A lone tryptophan sat on the helical face that this nanobody was modelled against, amid hydrophobic patches and charged side chains. The target was a sensory transduction histidine kinase from Rhodopirellula maiorica, possibly just one domain of it.

Target sequence: MPLDDREFCEIIIDFVRRLDPQIAEMRRLVTASATNELIELAHWLKGAGGTVGYSEFTSPSSALVDAARSGSMTECEKCVDAIASIRQRLVVPVLE

Starting nanobody: EVQLVESGGGLVQAGGSLRLSCVASGIGAGIDSKAWYRQPPGNERDWVATIRISTIKYADSVKGRFTVSRDNAKNTLYLQMNSLEPEDTATYYCWDLINKIWGQGTLVTVSS

Modelled complex:
């Protein structure tokens, strides 16, 4: 990821700003067993992650869709944990 | 799902002003990485302006006449259009750079 491309860095920072509350929302939705809302969040993350170049989110997001459709909140939680772990390891550029 | 809804279009005489709004709502909505485009009748969509966290850029044809701003509390992006010309007649669209989605558009007609 080119750290000296200011416009690219700003897109990444904005994506992360949008992602963090959505991860918190995913956990709330798992607790509430809100399968449709989980599927919509997972689809959003798959699309937005791909657009900004973080394809690492694709596999756990797809797995989250599958888990929510099967009604398994235990599997949904595992998928959300995987998404959170990826987020924790991201190197996020800092605005100057 | 993310939705972008533009409003504020209408008929205005040359030299006049309009302010367009783009309200973002839904999952993954935000206002930091957006663009305005316009589509003149019978033509392709043309870039007008892009706003990011700290940078704003304008097409040469609108510099000095159009200003982008935002209201974080309302999750709304604005396009202030001054000194309008008949060539500014178009459907104006909001675009989310992260979600890659368009709004429905709002028509601006500038009469001579």
């Amino acid at each position: 990821m080119p750290l000296d491309d200011r416009e690219f860095c700003e897109i990444i920072i904005d994506f992360v700003r949008r992602l963090d509350p959505q991860i918190a929302e995913m956990r709330r939705l798992v607790t509430a067993s809100a399968t449709n809302e989980l599927i919509e969040l997972a689809h959003w993350l798959k699309g937005a992650g791909g657009t900004v170049g973080y394809s690492e989110f694709t596999s756990p997001s797809s797995a989250l869709v599958d888990a929510a459709r099967s009604g398994s909140m235990t599997e949904c939680e595992k998928c959300v944990d995987a998404i959170a772990s990826i987020r924790q390891r991201l190197v996020v550029p800092v605005l100057e | 799902e993310v939705q972008l809804v533009e409003s504020g279009g209408g008929l205005v005489q040359a030299g006049g002003s309009l302010r367009l709004s783009c309200v973002a709502s839904g999952i993954g909505a935000g206002i930091d990485s957006k663009a305005w485009y316009r589509q003149p009748p019978g033509n392709e969509r043309d870039w007008v302006a892009t706003i990011r966290i700290s940078t704003i850029k304008y097409a040469d044809s609108v510099k000095g006449r159009f200003t982008v701003s935002r209201d974080n509390a309302k999750n709304t992006l604005y396009l202030q259009m001054n000194s309008l010309e008949p060539e500014d007649t178009a459907t104006y669209y909001c675009w989310d750079l992260i979600n890659k989605i368009w709004g429905q558009g709002t028509l601006v007609t500038v009469s001579s």

All the structures and binding effects we'll discuss came from prediction, not from experiments at the bench. Numbering runs sequentially along each chain, without an antibody scheme, and every edit refers to the binder.

At the start, CDR1 reached from that tryptophan, the target's Trp44, to its Asp14 and Arg18. CDR2 faced the target's acidic Glu7 and Glu10, while CDR3 lay against its Ile11, Phe15 and Ala48.

## Mutant 1: D32N+S54R

Engineered into the starting design, D32N+S54R was predicted to tighten binding. In CDR1, Asp32 had formed a salt bridge with the target's Arg17 but sat near its like-charged Asp14. Neutral Asn32 shed both interactions and made a backbone hydrogen bond to the target's Arg18.

In CDR2, Arg54 gave up serine's side-chain hydrogen bonds to the target's Arg6 and Glu10, reaching instead to its Leu95 and forming a salt bridge with its Glu96. Either edit could have helped, and both were carried forward as the current lead.

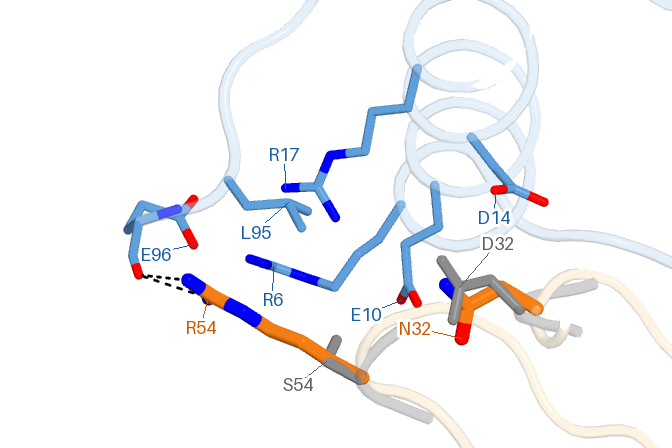
D32N+S54R near the target's Glu10, Asp14, Arg17 and Glu96, with old side chains gray, new ones orange and target residues blue. In every panel, a dashed line is a polar contact in that particular model; the text counts only contacts that most of the models share.

## Mutant 2: I98L

Our model estimated that I98L diminished binding. In CDR3, Ile98 had nestled against the target's Ile11, Asp14, Phe15, Arg18 and Ala48. Leucine added a backbone hydrogen bond to the target's Thr51 but lost Asp14, and the salt bridge from binder Asp96 to target Arg18 disappeared. Since these side chains are isomers, the position of the branch probably mattered.

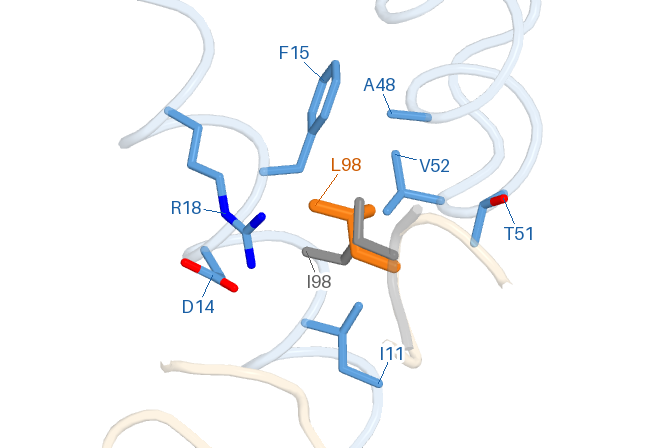
I98L among the target's Ile11, Asp14, Phe15, Arg18, Ala48 and Thr51.

## Mutant 3: G28N

The G28N mutant looked like a worse binder than the current lead in the prediction. Asparagine kept this CDR1 position's backbone hydrogen bond to the target's Arg18 and added contacts with its Gln22 and Trp44. But binder Ile27 lost Trp44, and binder Asp96 lost its salt bridge. The new side chain seemed to gain at its neighbours' expense.

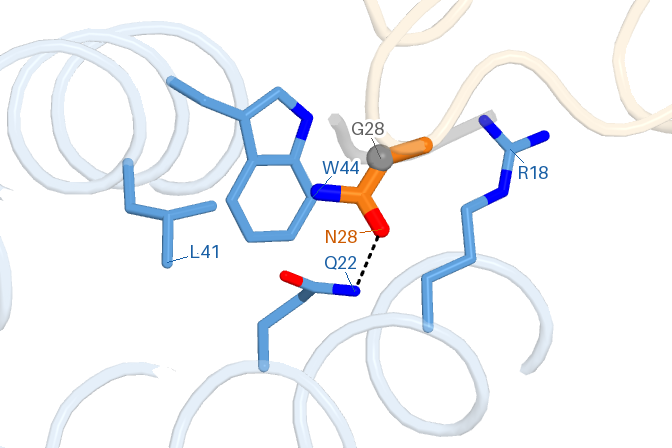
G28N beside the target's Arg18, Gln22 and Trp44.

## Mutant 4: R54V

The binder with R54V was a predicted hit comparable to the current lead. Valine retained the backbone hydrogen bond to the target's Glu10 while dropping every contact with its Leu95 and Glu96. Arginine's reach to that terminal loop was apparently dispensable, although Arg54 stayed in the lead.

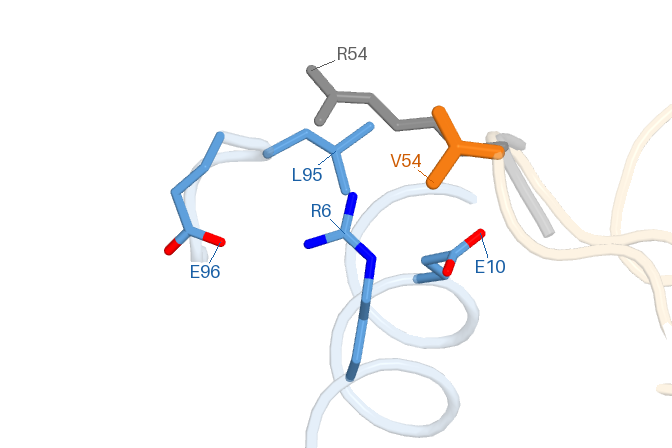
R54V with the target's Glu10, Leu95 and Glu96.

## Mutant 5: R54S+I98L

The binder was next changed by R54S+I98L, and what followed was a large predicted impairment. Ser54 regained hydrogen bonds to the target's Arg6 and Glu10 but lost the backbone bond that arginine and valine shared. Leu98 drew away from the target's Ile11, Asp14 and Arg18. As I98L alone had cost less, serine probably added to the damage in this combination.

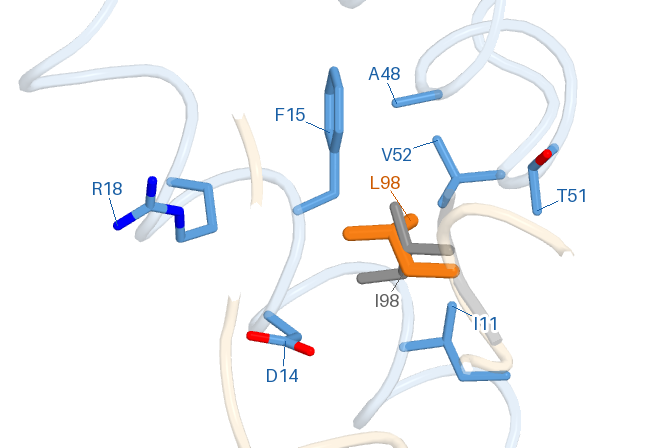
The I98L edit with the target's Ile11, Asp14, Phe15, Arg18 and Thr51.

## Mutant 6: G28R

With G28R, the binder was expected to bind far less tightly. Where glycine had offered only backbone, arginine added a salt bridge to the target's Glu40 and touched its Gln22, Leu41 and Trp44. Meanwhile, binder Ile27 lost its entire perch on Glu40, Leu41 and Trp44. As with asparagine, a side chain here appeared to displace a more useful hydrophobic neighbour.

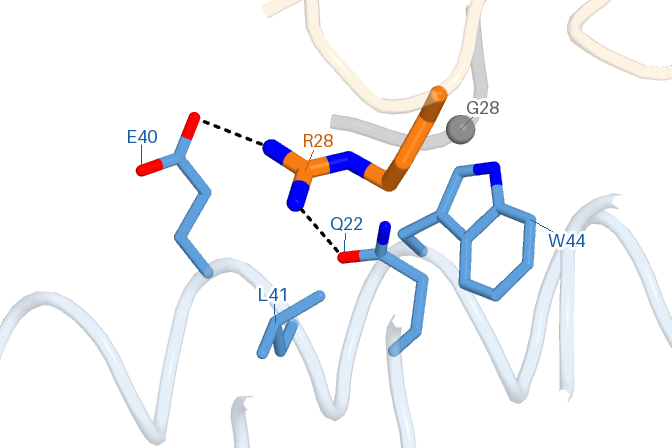
G28R near the target's Gln22, Glu40, Leu41 and Trp44.

## Mutant 7: I27T+G28P

Built into the current lead, I27T+G28P was predicted to loosen binding sharply. The model could not place this mutant reliably, so there were no new contacts to read. Threonine offered less hydrophobic surface for the target's Leu41 and Trp44, and proline could have constrained the backbone that bonded to its Arg18. Either might have been responsible.

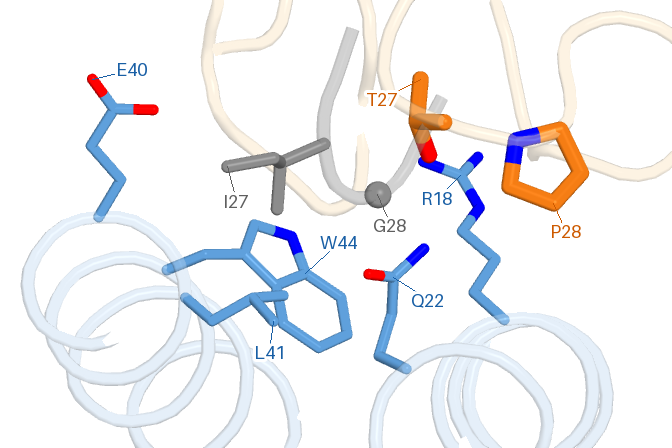
I27T+G28P overlaid on the lead's pose, near the target's Arg18, Leu41 and Trp44.

## Mutant 8: D96I

Our model estimated that D96I greatly diminished binding. Asp96 in CDR3 had paired with the target's Arg18, something uncharged isoleucine could not do, and no dependable complex emerged. That suggested an important charge pair, though an effect on the loop's shape was also possible.

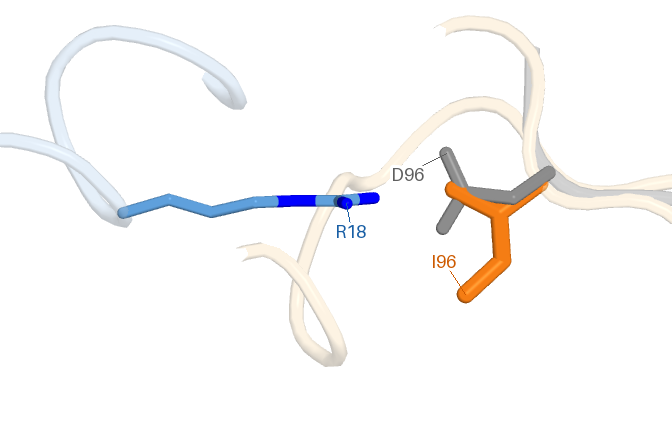
D96I laid onto the lead's pose beside the target's Arg18.

## Mutant 9: I53Y

The I53Y mutant looked, by prediction, like a much worse binder than the current lead. Ile53 in CDR2 had rested on the target's Ile13, Asp14 and Leu95, with its backbone bonded to Glu10. Tyrosine left the binding mode uncertain, plausibly because its ring was too bulky for that spot.

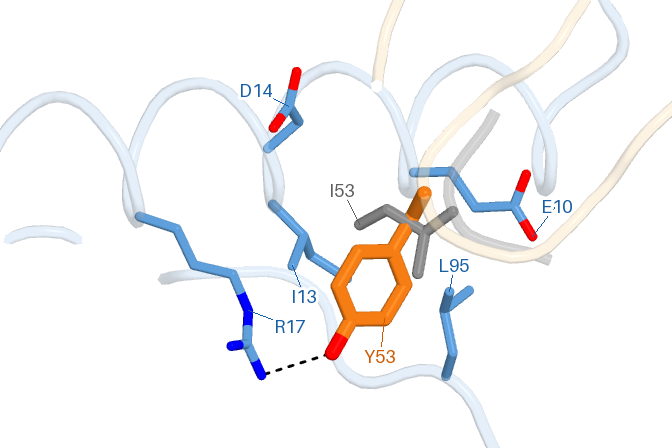
I53Y with the target's Glu10, Ile13, Asp14 and Leu95.

## Mutant 10: G30R+T50I

The binder with G30R+T50I was a much weaker predicted hit. Gly30 in CDR1 had only grazed the target's Arg18. Arginine pressed a positive charge against it, and binder residues 28 and 32 lost their backbone bonds to it. Repulsion was a reasonable suspect, but T50I could have acted indirectly, even though neither residue at that CDR2 position steadily touched the target.

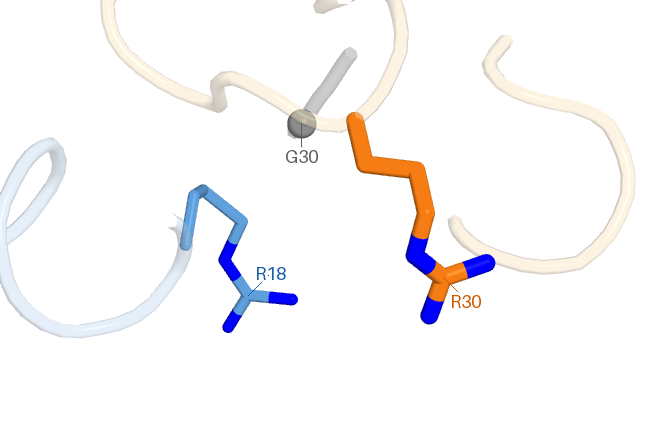
The G30R edit next to the target's Arg18.

## Mutant 11: R52A

When the binder was changed by R52A, the predicted result was enhanced binding. Arg52 in CDR2 had lain across the target's Glu7, Glu10 and Ile11, forming a salt bridge with Glu7. Alanine touched only Glu10.

Its neighbours, however, gained: binder Ser33 met target Ile11, binder Thr55 met target Glu7, and binder Lys57 formed a salt bridge with target Asp4. Removing bulk probably let the surfaces settle together. This mutant became the current lead.

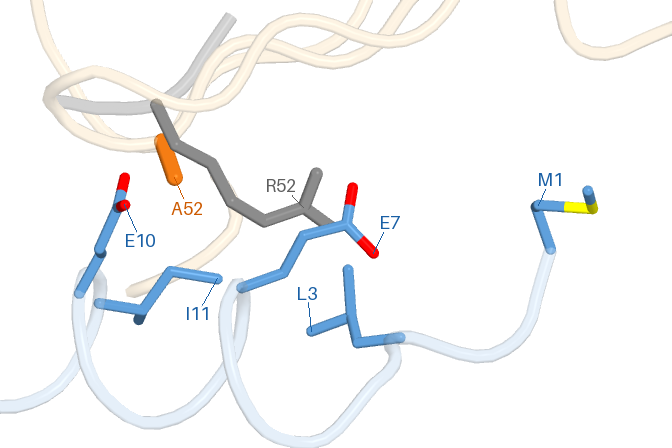
R52A facing the target's Glu7, Glu10 and Ile11.

## Mutant 12: G30E+I98Q

With G30E+I98Q, the binder was expected to bind much less tightly than the current lead. No trustworthy pose was found. Glutamate might have suited the target's nearby Arg18, but it cost glycine's flexibility, while glutamine put a polar amide where isoleucine had met the target's Ile11, Phe15 and Ala48. The two effects could not be separated.

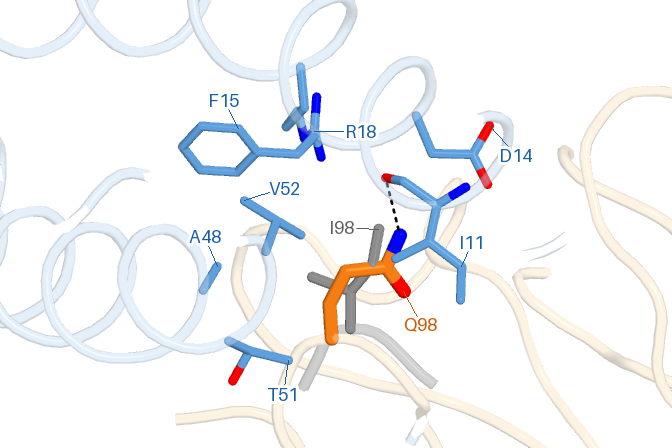
The I98Q edit among the target's Ile11, Phe15 and Ala48.

## Mutant 13: R54S+N99T

Introduced into the current lead, R54S+N99T loosened predicted binding. Ser54 bonded to the target's Glu10, this time keeping the backbone bond, but let go of its Leu95 and Glu96. In CDR3, Asn99 had hydrogen-bonded to the target's Trp44, which threonine merely brushed. Valine's earlier tolerance at position 54 cast some suspicion on N99T, but that edit was never tested alone.

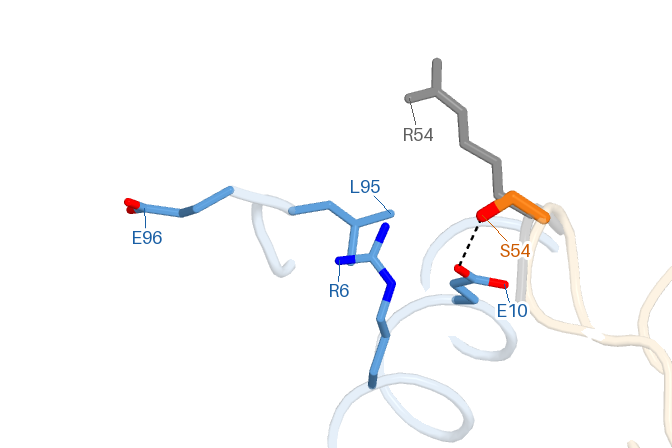
The R54S edit with the target's Glu10, Leu95 and Glu96.

## Mutant 14: I53V+I98L

Our model estimated that I53V+I98L reduced binding. The shorter Val53 no longer reached the target's Ile13, and Leu98 lost its Ile11 and Asp14. The salt bridge from binder Asp96 to target Arg18 broke, as it had with I98L alone, so valine's own cost remained unclear.

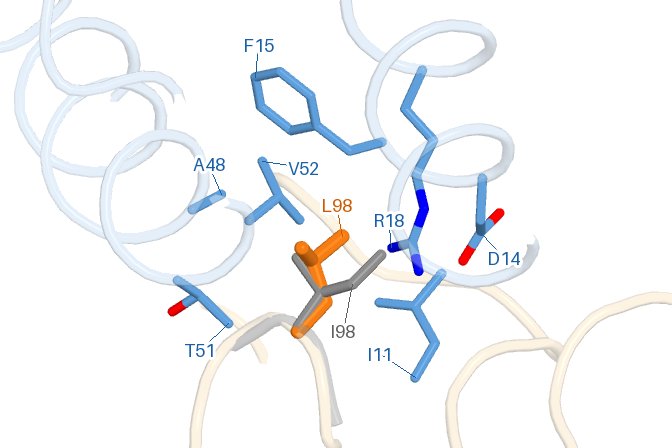
The I98L edit beside the target's Ile11, Asp14, Phe15 and Ala48.

## Mutant 15: I98D

The I98D mutant looked like a far worse binder in the prediction. It yielded no convincing complex. Aspartate would have brought a negative charge into isoleucine's place among the target's Ile11, Phe15 and Ala48, close to its Asp14. Both charge burial and repulsion were plausible penalties.

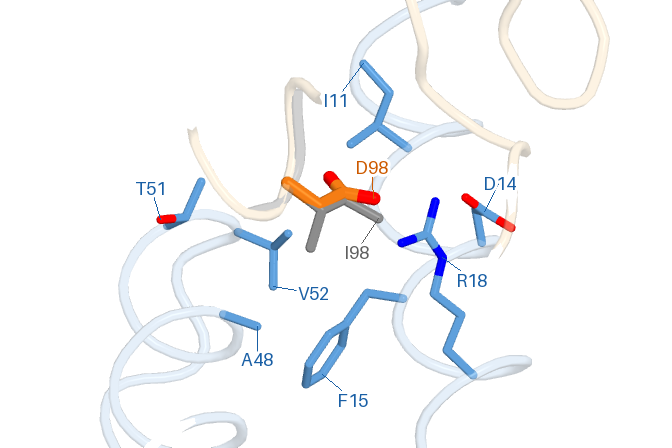
I98D superimposed on the lead's pose, with the target's Ile11, Asp14, Phe15 and Ala48.

## Mutant 16: G30S+K57Y

The binder with G30S+K57Y was predicted to be a much weaker hit than the current lead. Ser30 made contacts glycine had lacked, bonding to the target's Asp14 and leaning on its Arg18. In CDR2, Tyr57 traded lysine's salt bridges with the target's Asp4 and Glu7 for a hydrogen bond and packing at Asp4. Losing that charge could have explained the drop, though every mutant that replaced Gly30 had also fared poorly.

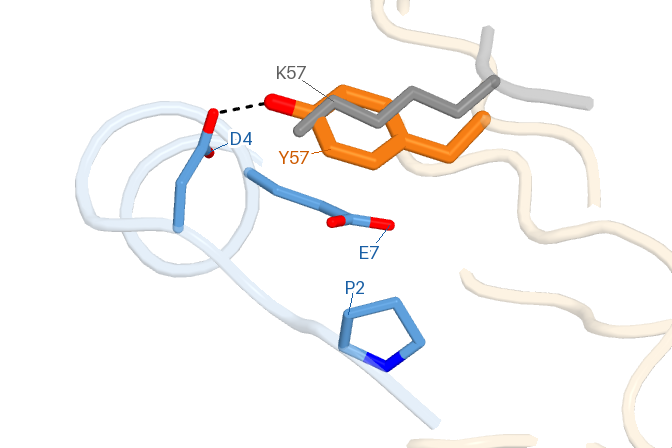
The K57Y edit near the target's Asp4 and Glu7.

## Mutant 17: A52Y

The binder was changed by A52Y, and a severe impairment was predicted. Alanine had tucked against the target's Glu10, whereas tyrosine gave no reliable docking. Together with the gain from removing arginine, this suggested that the position had little room.

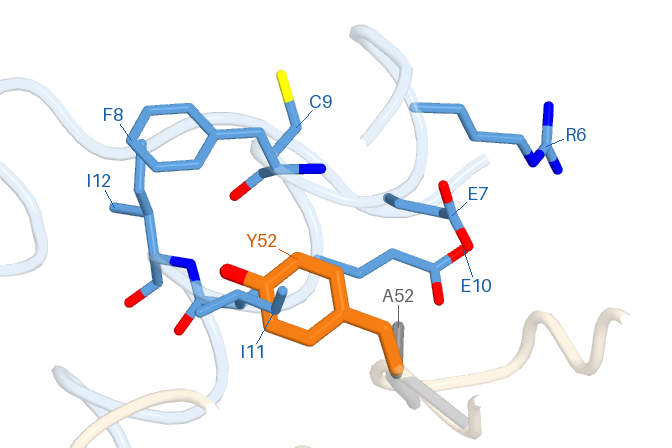
A52Y placed on the lead's pose, near the target's Glu7, Glu10 and Ile11.

## What the target asked of a binder

The best design overall was mutant 11, carrying D32N+R52A+S54R. It was predicted to bind far better than the starting nanobody, with a confidently modelled interface.

Final sequence: EVQLVESGGGLVQAGGSLRLSCVASGIGAGINSKAWYRQPPGNERDWVATIAIRTIKYADSVKGRFTVSRDNAKNTLYLQMNSLEPEDTATYYCWDLINKIWGQGTLVTVSS

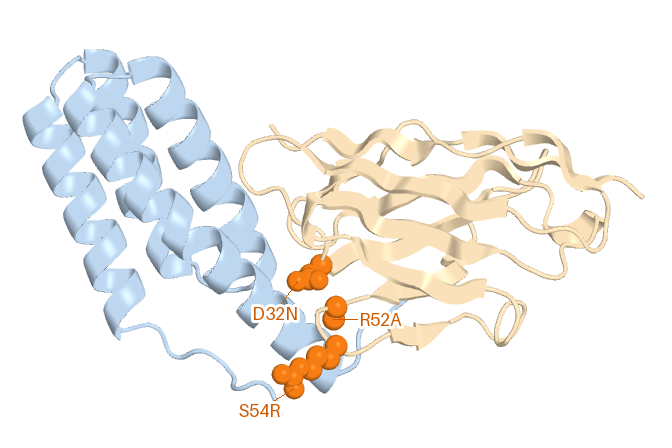
The whole final complex, with the target pale blue, the binder pale orange and the side chains changed from the start as orange spheres.

The predictions favored well-fitted aliphatic side chains on the binder: Ile98 against the target's Ile11, Phe15 and Ala48, Ile53 against its Ile13, and Ile27 against its Leu41 and Trp44. They also favored a small residue at binder position 52, glycine at 28, and Asp96 opposite the target's Arg18.

Evidence from paired edits leaned toward keeping the binder's Gly30, neutral Asn32, Lys57 by the target's acidic Asp4 and Glu7, and Asn99 by its Trp44. Binder position 54 accepted arginine or valine.

The things to avoid, by these predictions, were bulk at binder positions 28, 52 and 53, and leucine or a negative charge at 98. On this surface, a new contact or salt bridge seemed worth little if it pushed the neighbouring residues out of place.